# Replacements in a nanobody against the 13 kDa ribonucleoprotein-associated protein

The target is the eukaryotic 13 kDa ribonucleoprotein-associated protein.

Target sequence: MSAQPNPKAFPLANAQLTNQILDLIQQAQHYKQLKKGANEATKTLNRGICEFIVMTADVEPIEIVLHLPLLCEDKNVPYVFLPSKTALGRACGVSRPVIAASVTTNEARELNAQIQAVKNEIEKLLI

Starting nanobody, numbered sequentially: EVQLVESGGGLVQAGGSLRLSCVASGIIVSTRKLAWYRQPPGNERDWVATIKGDTLKYADSVKGRFTVSRDNAKNTLYLQMNSLEPEDTATYYCWDFRERIWGQGTLVTVSS

Backbone model:
Amino acid sequence: MSAQPNPKAFPLANAQLTNQILDLIQQAQHYKQLKKGANEATKTLNRGICEFIVMTADVEPIEIVLHLPLLCEDKNVPYVFLPSKTALGRACGVSRPVIAASVTTNEARELNAQIQAVKNEIEKLLI
Amino acid sequence: EVQLVESGGGLVQAGGSLRLSCVASGIIVSTRKLAWYRQPPGNERDWVATIKGDTLKYADSVKGRFTVSRDNAKNTLYLQMNSLEPEDTATYYCWDFRERIWGQGTLVTVSS
Repeated sequence: MSAQPNPKAFPLANAQLTNQILDLIQQAQHYKQLKKGANEATKTLNRGICEFIVMTADVEPIEIVLHLPLLCEDKNVPYVFLPSKTALGRACGVSRPVIAASVTTNEARELNAQIQAVKNEIEKLLI
Repeated sequence: EVQLVESGGGLVQAGGSLRLSCVASGIIVSTRKLAWYRQPPGNERDWVATIKGDTLKYADSVKGRFTVSRDNAKNTLYLQMNSLEPEDTATYYCWDFRERIWGQGTLVTVSS
């Protein structure tokens, strides 16, 4: 409770949305619809295959990921910050922290509804 | 170096009007996507309005009552708030999407 999130890490997902996103990321990894890291996320945005971007609010310095919000705004792609790079790393299936990730487009219908639900929740934060 | 400073808040009766100002330094207001957000007491920040170029967008709860404008000569973003209701009571913040900074906020209290 003494730690404050970085004010530049806006919007920050609440606990419920965070859990929903981390669960989706775990499934996206299984379906090969996940790219991990800021550089890989950037590539998905430039290629037009990105459904949404997550970053983490506890990355230091936060400037490492701040090109992503700008690119997302330019590409009209939803984005959100999660509280913990360690939690994101676990959801991504790796033993290291992950500071950014991209959930990518796939024609597989298994995730389409869940991806759209997450995008809708993120868009309520970003108007 | 980049700063946003909100002002113009205060106590106003329901049905009244206020104009909030957001004075910017280190950025040029006319070139930026900027927004007004508000934080009611004990609640999260809610979106109020966004301006980008000639495009203006407003939250449904404020449409027809609030107007966003800019004064390029003063490098200032304005929020004209008319027909104020007690539900509009909040600390109002401006936000620059590129620099990702908030101002310190200005408190608006609407009494019944």

All structures and binding outcomes here are computed, and none is measured.

## Trial 1: R98Y/E99D/R100Y

The nanobody variant R98Y/E99D/R100Y ranks far worse than the start, which remains the working design. In CDR3, R98 originally rests on target L70 and E99 grazes target K8. R100 hydrogen-bonds to target Y79 and the K8 and F10 backbone, while packing against target K8, L66 and P69. Tyrosine cannot reproduce arginine's spread of hydrogen-bond donors, a plausible cost, but the variant has no reliable pose.

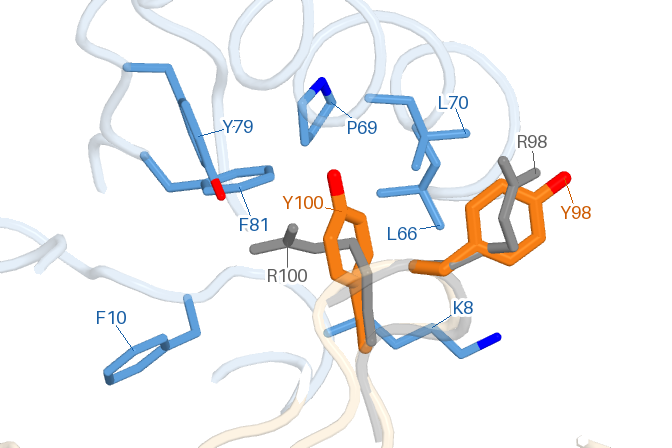
R100Y and R98Y overlaid on the earlier pose, with old side chains gray, new ones orange and target residues, including K8, F10 and L70, blue. The close-ups each come from a single predicted structure, whose polar contacts are dashed; the text follows the consensus of the predictions, so the two can differ.

## Trial 2: W95A/R98W

With W95A/R98W, the modelled interaction gets weaker. Alanine removes the CDR3 ring that lies against target F10, while tryptophan adds bulk beside target L70. Lost aromatic packing may be responsible, although the new geometry is uncertain.

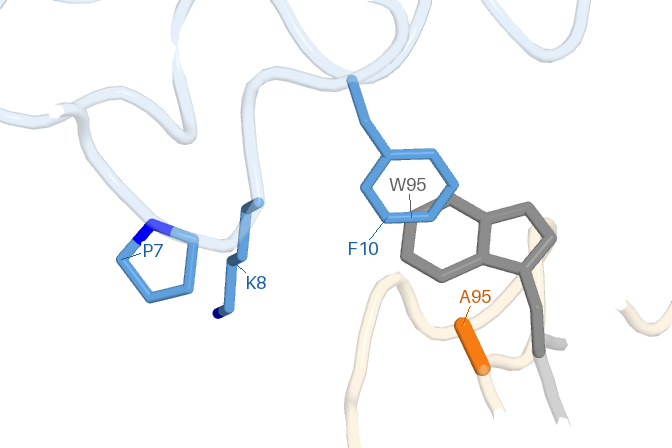
W95A beside target P7, K8 and F10.

## Trial 3: T50M/R100Q

T50M/R100Q is predicted to destabilize the complex. T50, in CDR2, only brushes target I127, whereas R100 is extensively engaged. Shorter, uncharged glutamine may fail to reach the target backbone, but no dependable pose confirms this.

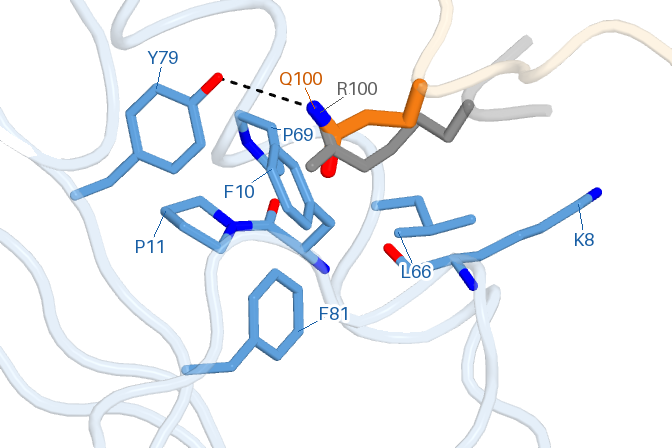
R100Q with target K8, F10, L66, P69 and Y79.

## Trial 4: F97N/E99T/I101N

F97N/E99T/I101N ranks better and becomes the working design. In CDR3, F97 only skims target L70, E73, Y79 and I127; N97 hydrogen-bonds to E73, suggesting that an amide suits this acidic helix residue. T99 and N101 lightly touch target K8. Framework W102 gains packing against target P7, while R100 loses its bond to target Y79. No replacement can be credited alone.

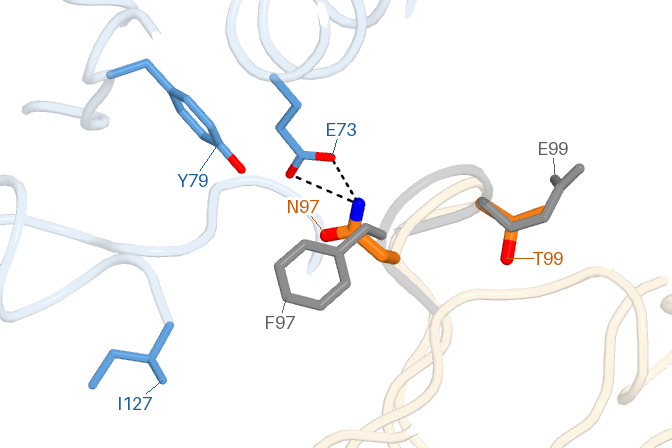
F97N and E99T with target E73, Y79 and I127.

## Trial 5: T99W

T99W makes the modelled interaction much weaker. T99 has only marginal contact with target K8, and the variant cannot be placed confidently, so contacts do not explain the loss. The bulky ring may disturb the shape of CDR3.

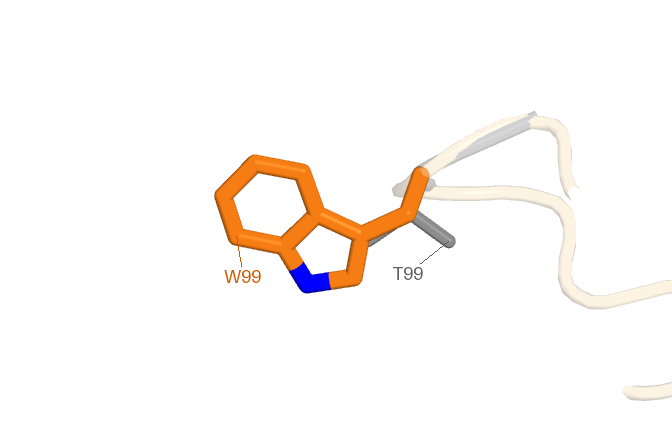
T99W, with no target residue close enough to draw.

## Trial 6: K33R/R100Y

K33R/R100Y ranks far worse than the working design. There, K33 of CDR1 just reaches target E73 and I127, and arginine preserves its charge. Losing the bonds from R100 to the target backbone seems the likelier cause, though the variant's pose is unresolved.

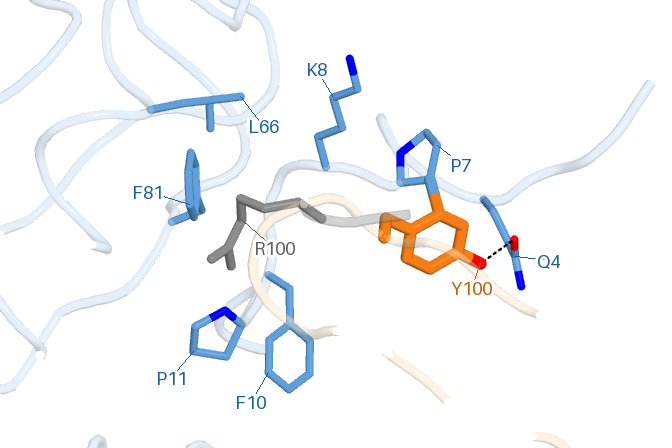
R100Y near target P7, K8, F10 and L66.

## Trial 7: N97Y/N101S

N97Y/N101S is predicted to destabilize the complex greatly. It removes the amide bonded to target E73 and shortens a side chain grazing target K8. No trustworthy pose emerges, but a large ring may fit poorly at position 97.

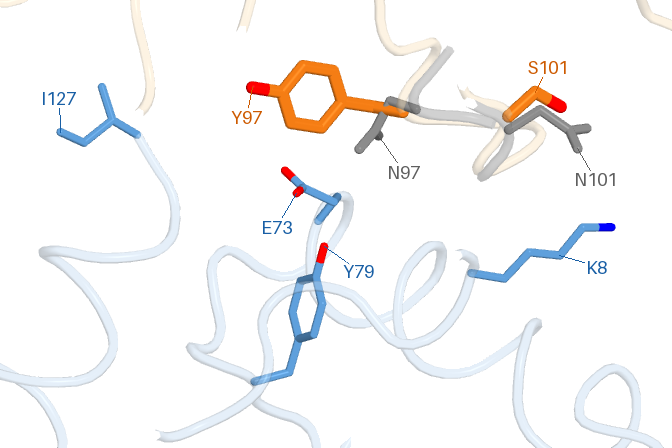
N97Y and N101S with target K8, E73, Y79 and I127.

## Trial 8: R32H/R98E

The modelled interaction gets stronger with R32H/R98E, and both replacements are carried forward. CDR1 position 32 makes no steady contact before or after, and position 98 stays in only glancing contact with target L70. Framework Y37 gains packing against target I127. Direct contacts explain little; reduced positive charge or a shift in the loops may contribute.

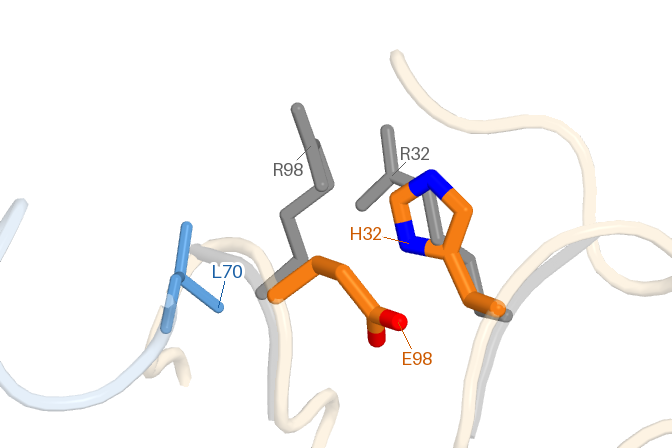
R98E and R32H with target L70.

## Trial 9: N97S/N101I

N97S/N101I ranks far worse. Serine, perhaps too short, loses the hydrogen bond to target E73, while I101 grazes target K8 as asparagine does. Also lost are Y37 packing against target I127 and a backbone hydrogen bond that T99 now makes to target K8 in the working design. R100 regains its bond to target Y79, evidently without compensating.

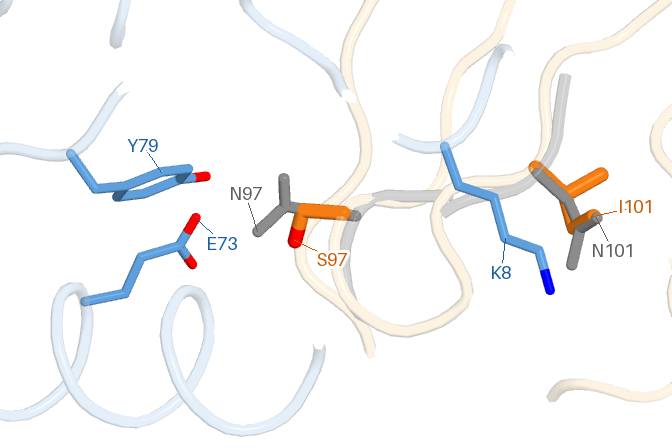
N97S and N101I with target K8, E73 and Y79.

## Trial 10: T99W/R100S

T99W/R100S yields a much weaker modelled interaction. Both original residues hydrogen-bond to target K8, and serine lacks arginine's reach toward target L66 and P69. The pose is uncertain, and because T99W is unfavorable alone, the share due to R100S is unknown.

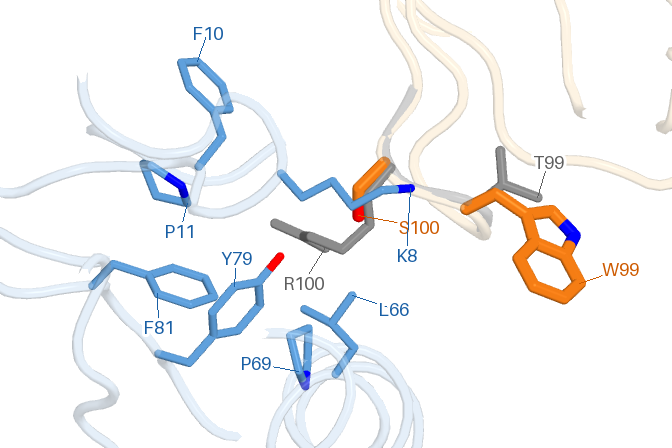
R100S and T99W overlaid on the earlier pose, with target K8, F10, L66 and P69.

## Trial 11: R100W/N101G

A large destabilization is predicted for R100W/N101G. Tryptophan offers packing surface but probably cannot bridge the target K8 and F10 backbone as R100 does. Glycine removes a side chain near target K8 and may loosen CDR3. No reliable pose tests either idea.

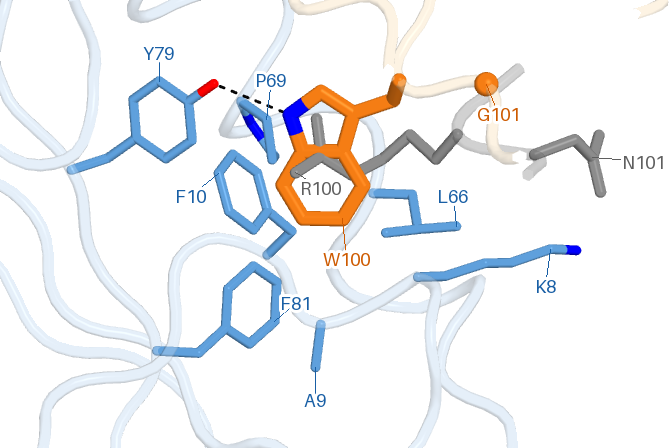
R100W and N101G with target K8, F10, L66 and P69.

## Trial 12: K33R/K57L/N97G

The K33R/K57L/N97G variant ranks far worse. In the working design, K33 now packs against target I127 and hydrogen-bonds to its backbone; R33 instead forms a salt bridge with target E73. G97 loses the bond to that glutamate and merely brushes target L70, while Y37 loses its packing against target I127. CDR2 position 57 has no steady contact either way. The salt bridge apparently cannot offset these losses.

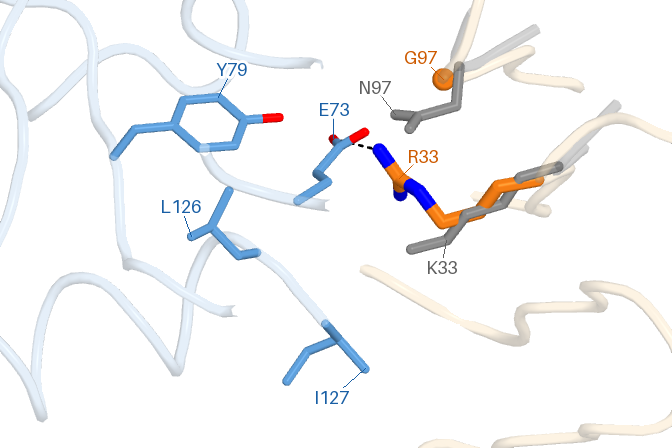
K33R and N97G with target E73, Y79, L126 and I127.

## Trial 13: T99E/N101I

With T99E/N101I, the modelled interaction gets much weaker. Despite its complementary charge, E99 only grazes target K8, and the backbone hydrogen bond disappears. I101 loses even light contact with that lysine, and Y37 no longer rests on target I127. Small, neutral polar residues may suit this stretch better.

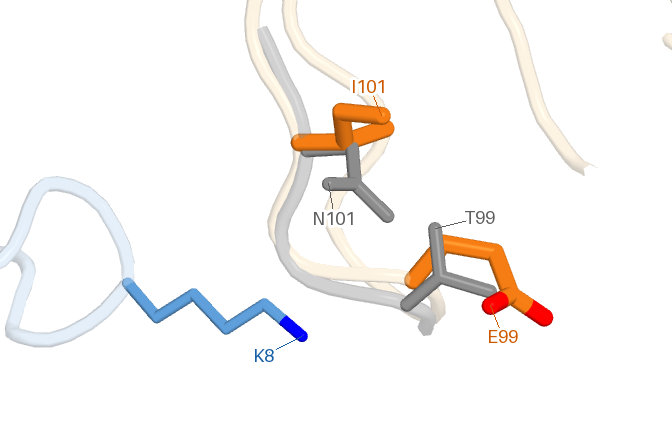
T99E and N101I with target K8.

## Trial 14: T50L

T50L is predicted to stabilize the complex and joins the working design. Where threonine scarcely reaches target I127, leucine packs against it. Since the replacement is made alone, better hydrophobic coverage of the target's final residue is the likely explanation.

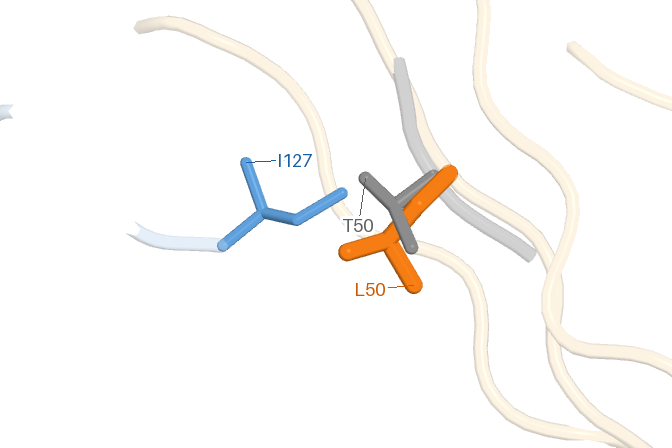
T50L beside target I127.

## Trial 15: K33E/R100Y

K33E/R100Y ranks far worse. Both original side chains are suited to donating hydrogen bonds to the target backbone, K33 at I127 and R100 at K8 and F10. Glutamate reverses the charge and lacks a donor, while tyrosine has a different shape. Either could be costly, and the variant's placement is uncertain.

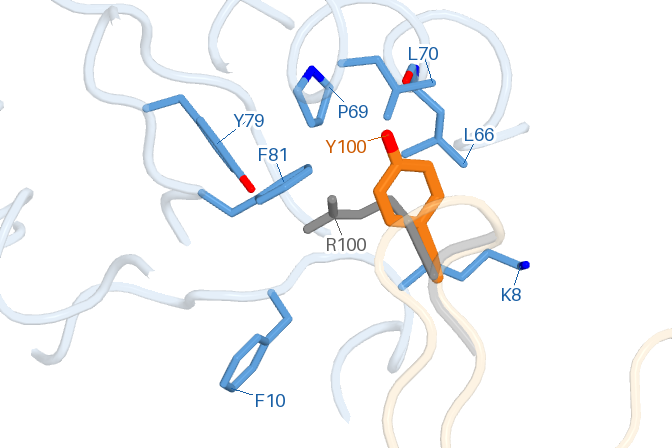
R100Y overlaid on the earlier pose, with target K8, F10, L66 and P69.

## Trial 16: L50T/N97T/T99E

L50T/N97T/T99E is predicted to destabilize the complex substantially. T50 still packs against target I127 and E99 keeps the backbone bond to target K8, but T97 only skims target E73 and Y79. Y37 loses its packing against target I127, and N101 loses a hydrogen bond it now makes to target K8. Together, these losses plausibly outweigh a regained salt bridge from K33 to target E73.

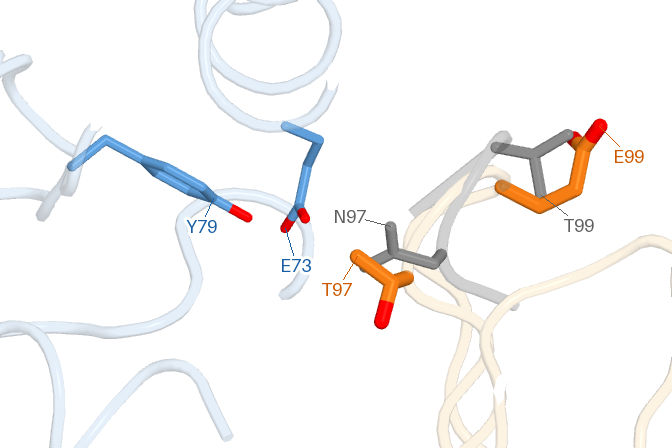
N97T and T99E with target E73 and Y79.

## The final design and what the predictions favor

The best design carries R32H/T50L/F97N/R98E/E99T/I101N, from trials 4, 8 and 14. It ranks far better than the start, with a confidently predicted interface.

Final sequence: EVQLVESGGGLVQAGGSLRLSCVASGIIVSTHKLAWYRQPPGNERDWVALIKGDTLKYADSVKGRFTVSRDNAKNTLYLQMNSLEPEDTATYYCWDNETRNWGQGTLVTVSS

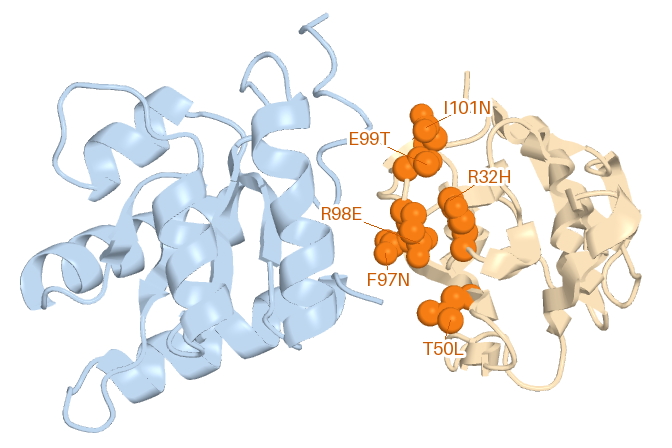
The final complex, with the target pale blue, the nanobody pale orange and side chains that differ from the start as orange spheres.

Along the target's N-terminal loop, the predictions favor arginine at nanobody position 100, bonded to the K8 and F10 backbone. Every variant replacing it ranks worse, though none changes it alone. The nanobody's aromatic Y37, W95 and W102 surround target F10, with W102 also engaging target P7, while small, polar T99 and N101 hydrogen-bond to target K8.

Around target I127, the predictions favor hydrophobic packing from Y37, W47 and L50, with K33 bonding to the backbone. Leucine at 50 is the only gain traced to a single replacement. Target E73 appears best served by asparagine at 97, and H32 and E98 are favored as a pair despite little direct contact.

The predictions argue against tryptophan at 99 and, less directly, against glutamate there, alanine at 95, or replacing K33, N97, R100 or N101. They do not favor gaining a salt bridge to target E73 at the expense of the surrounding hydrogen bonds and packing.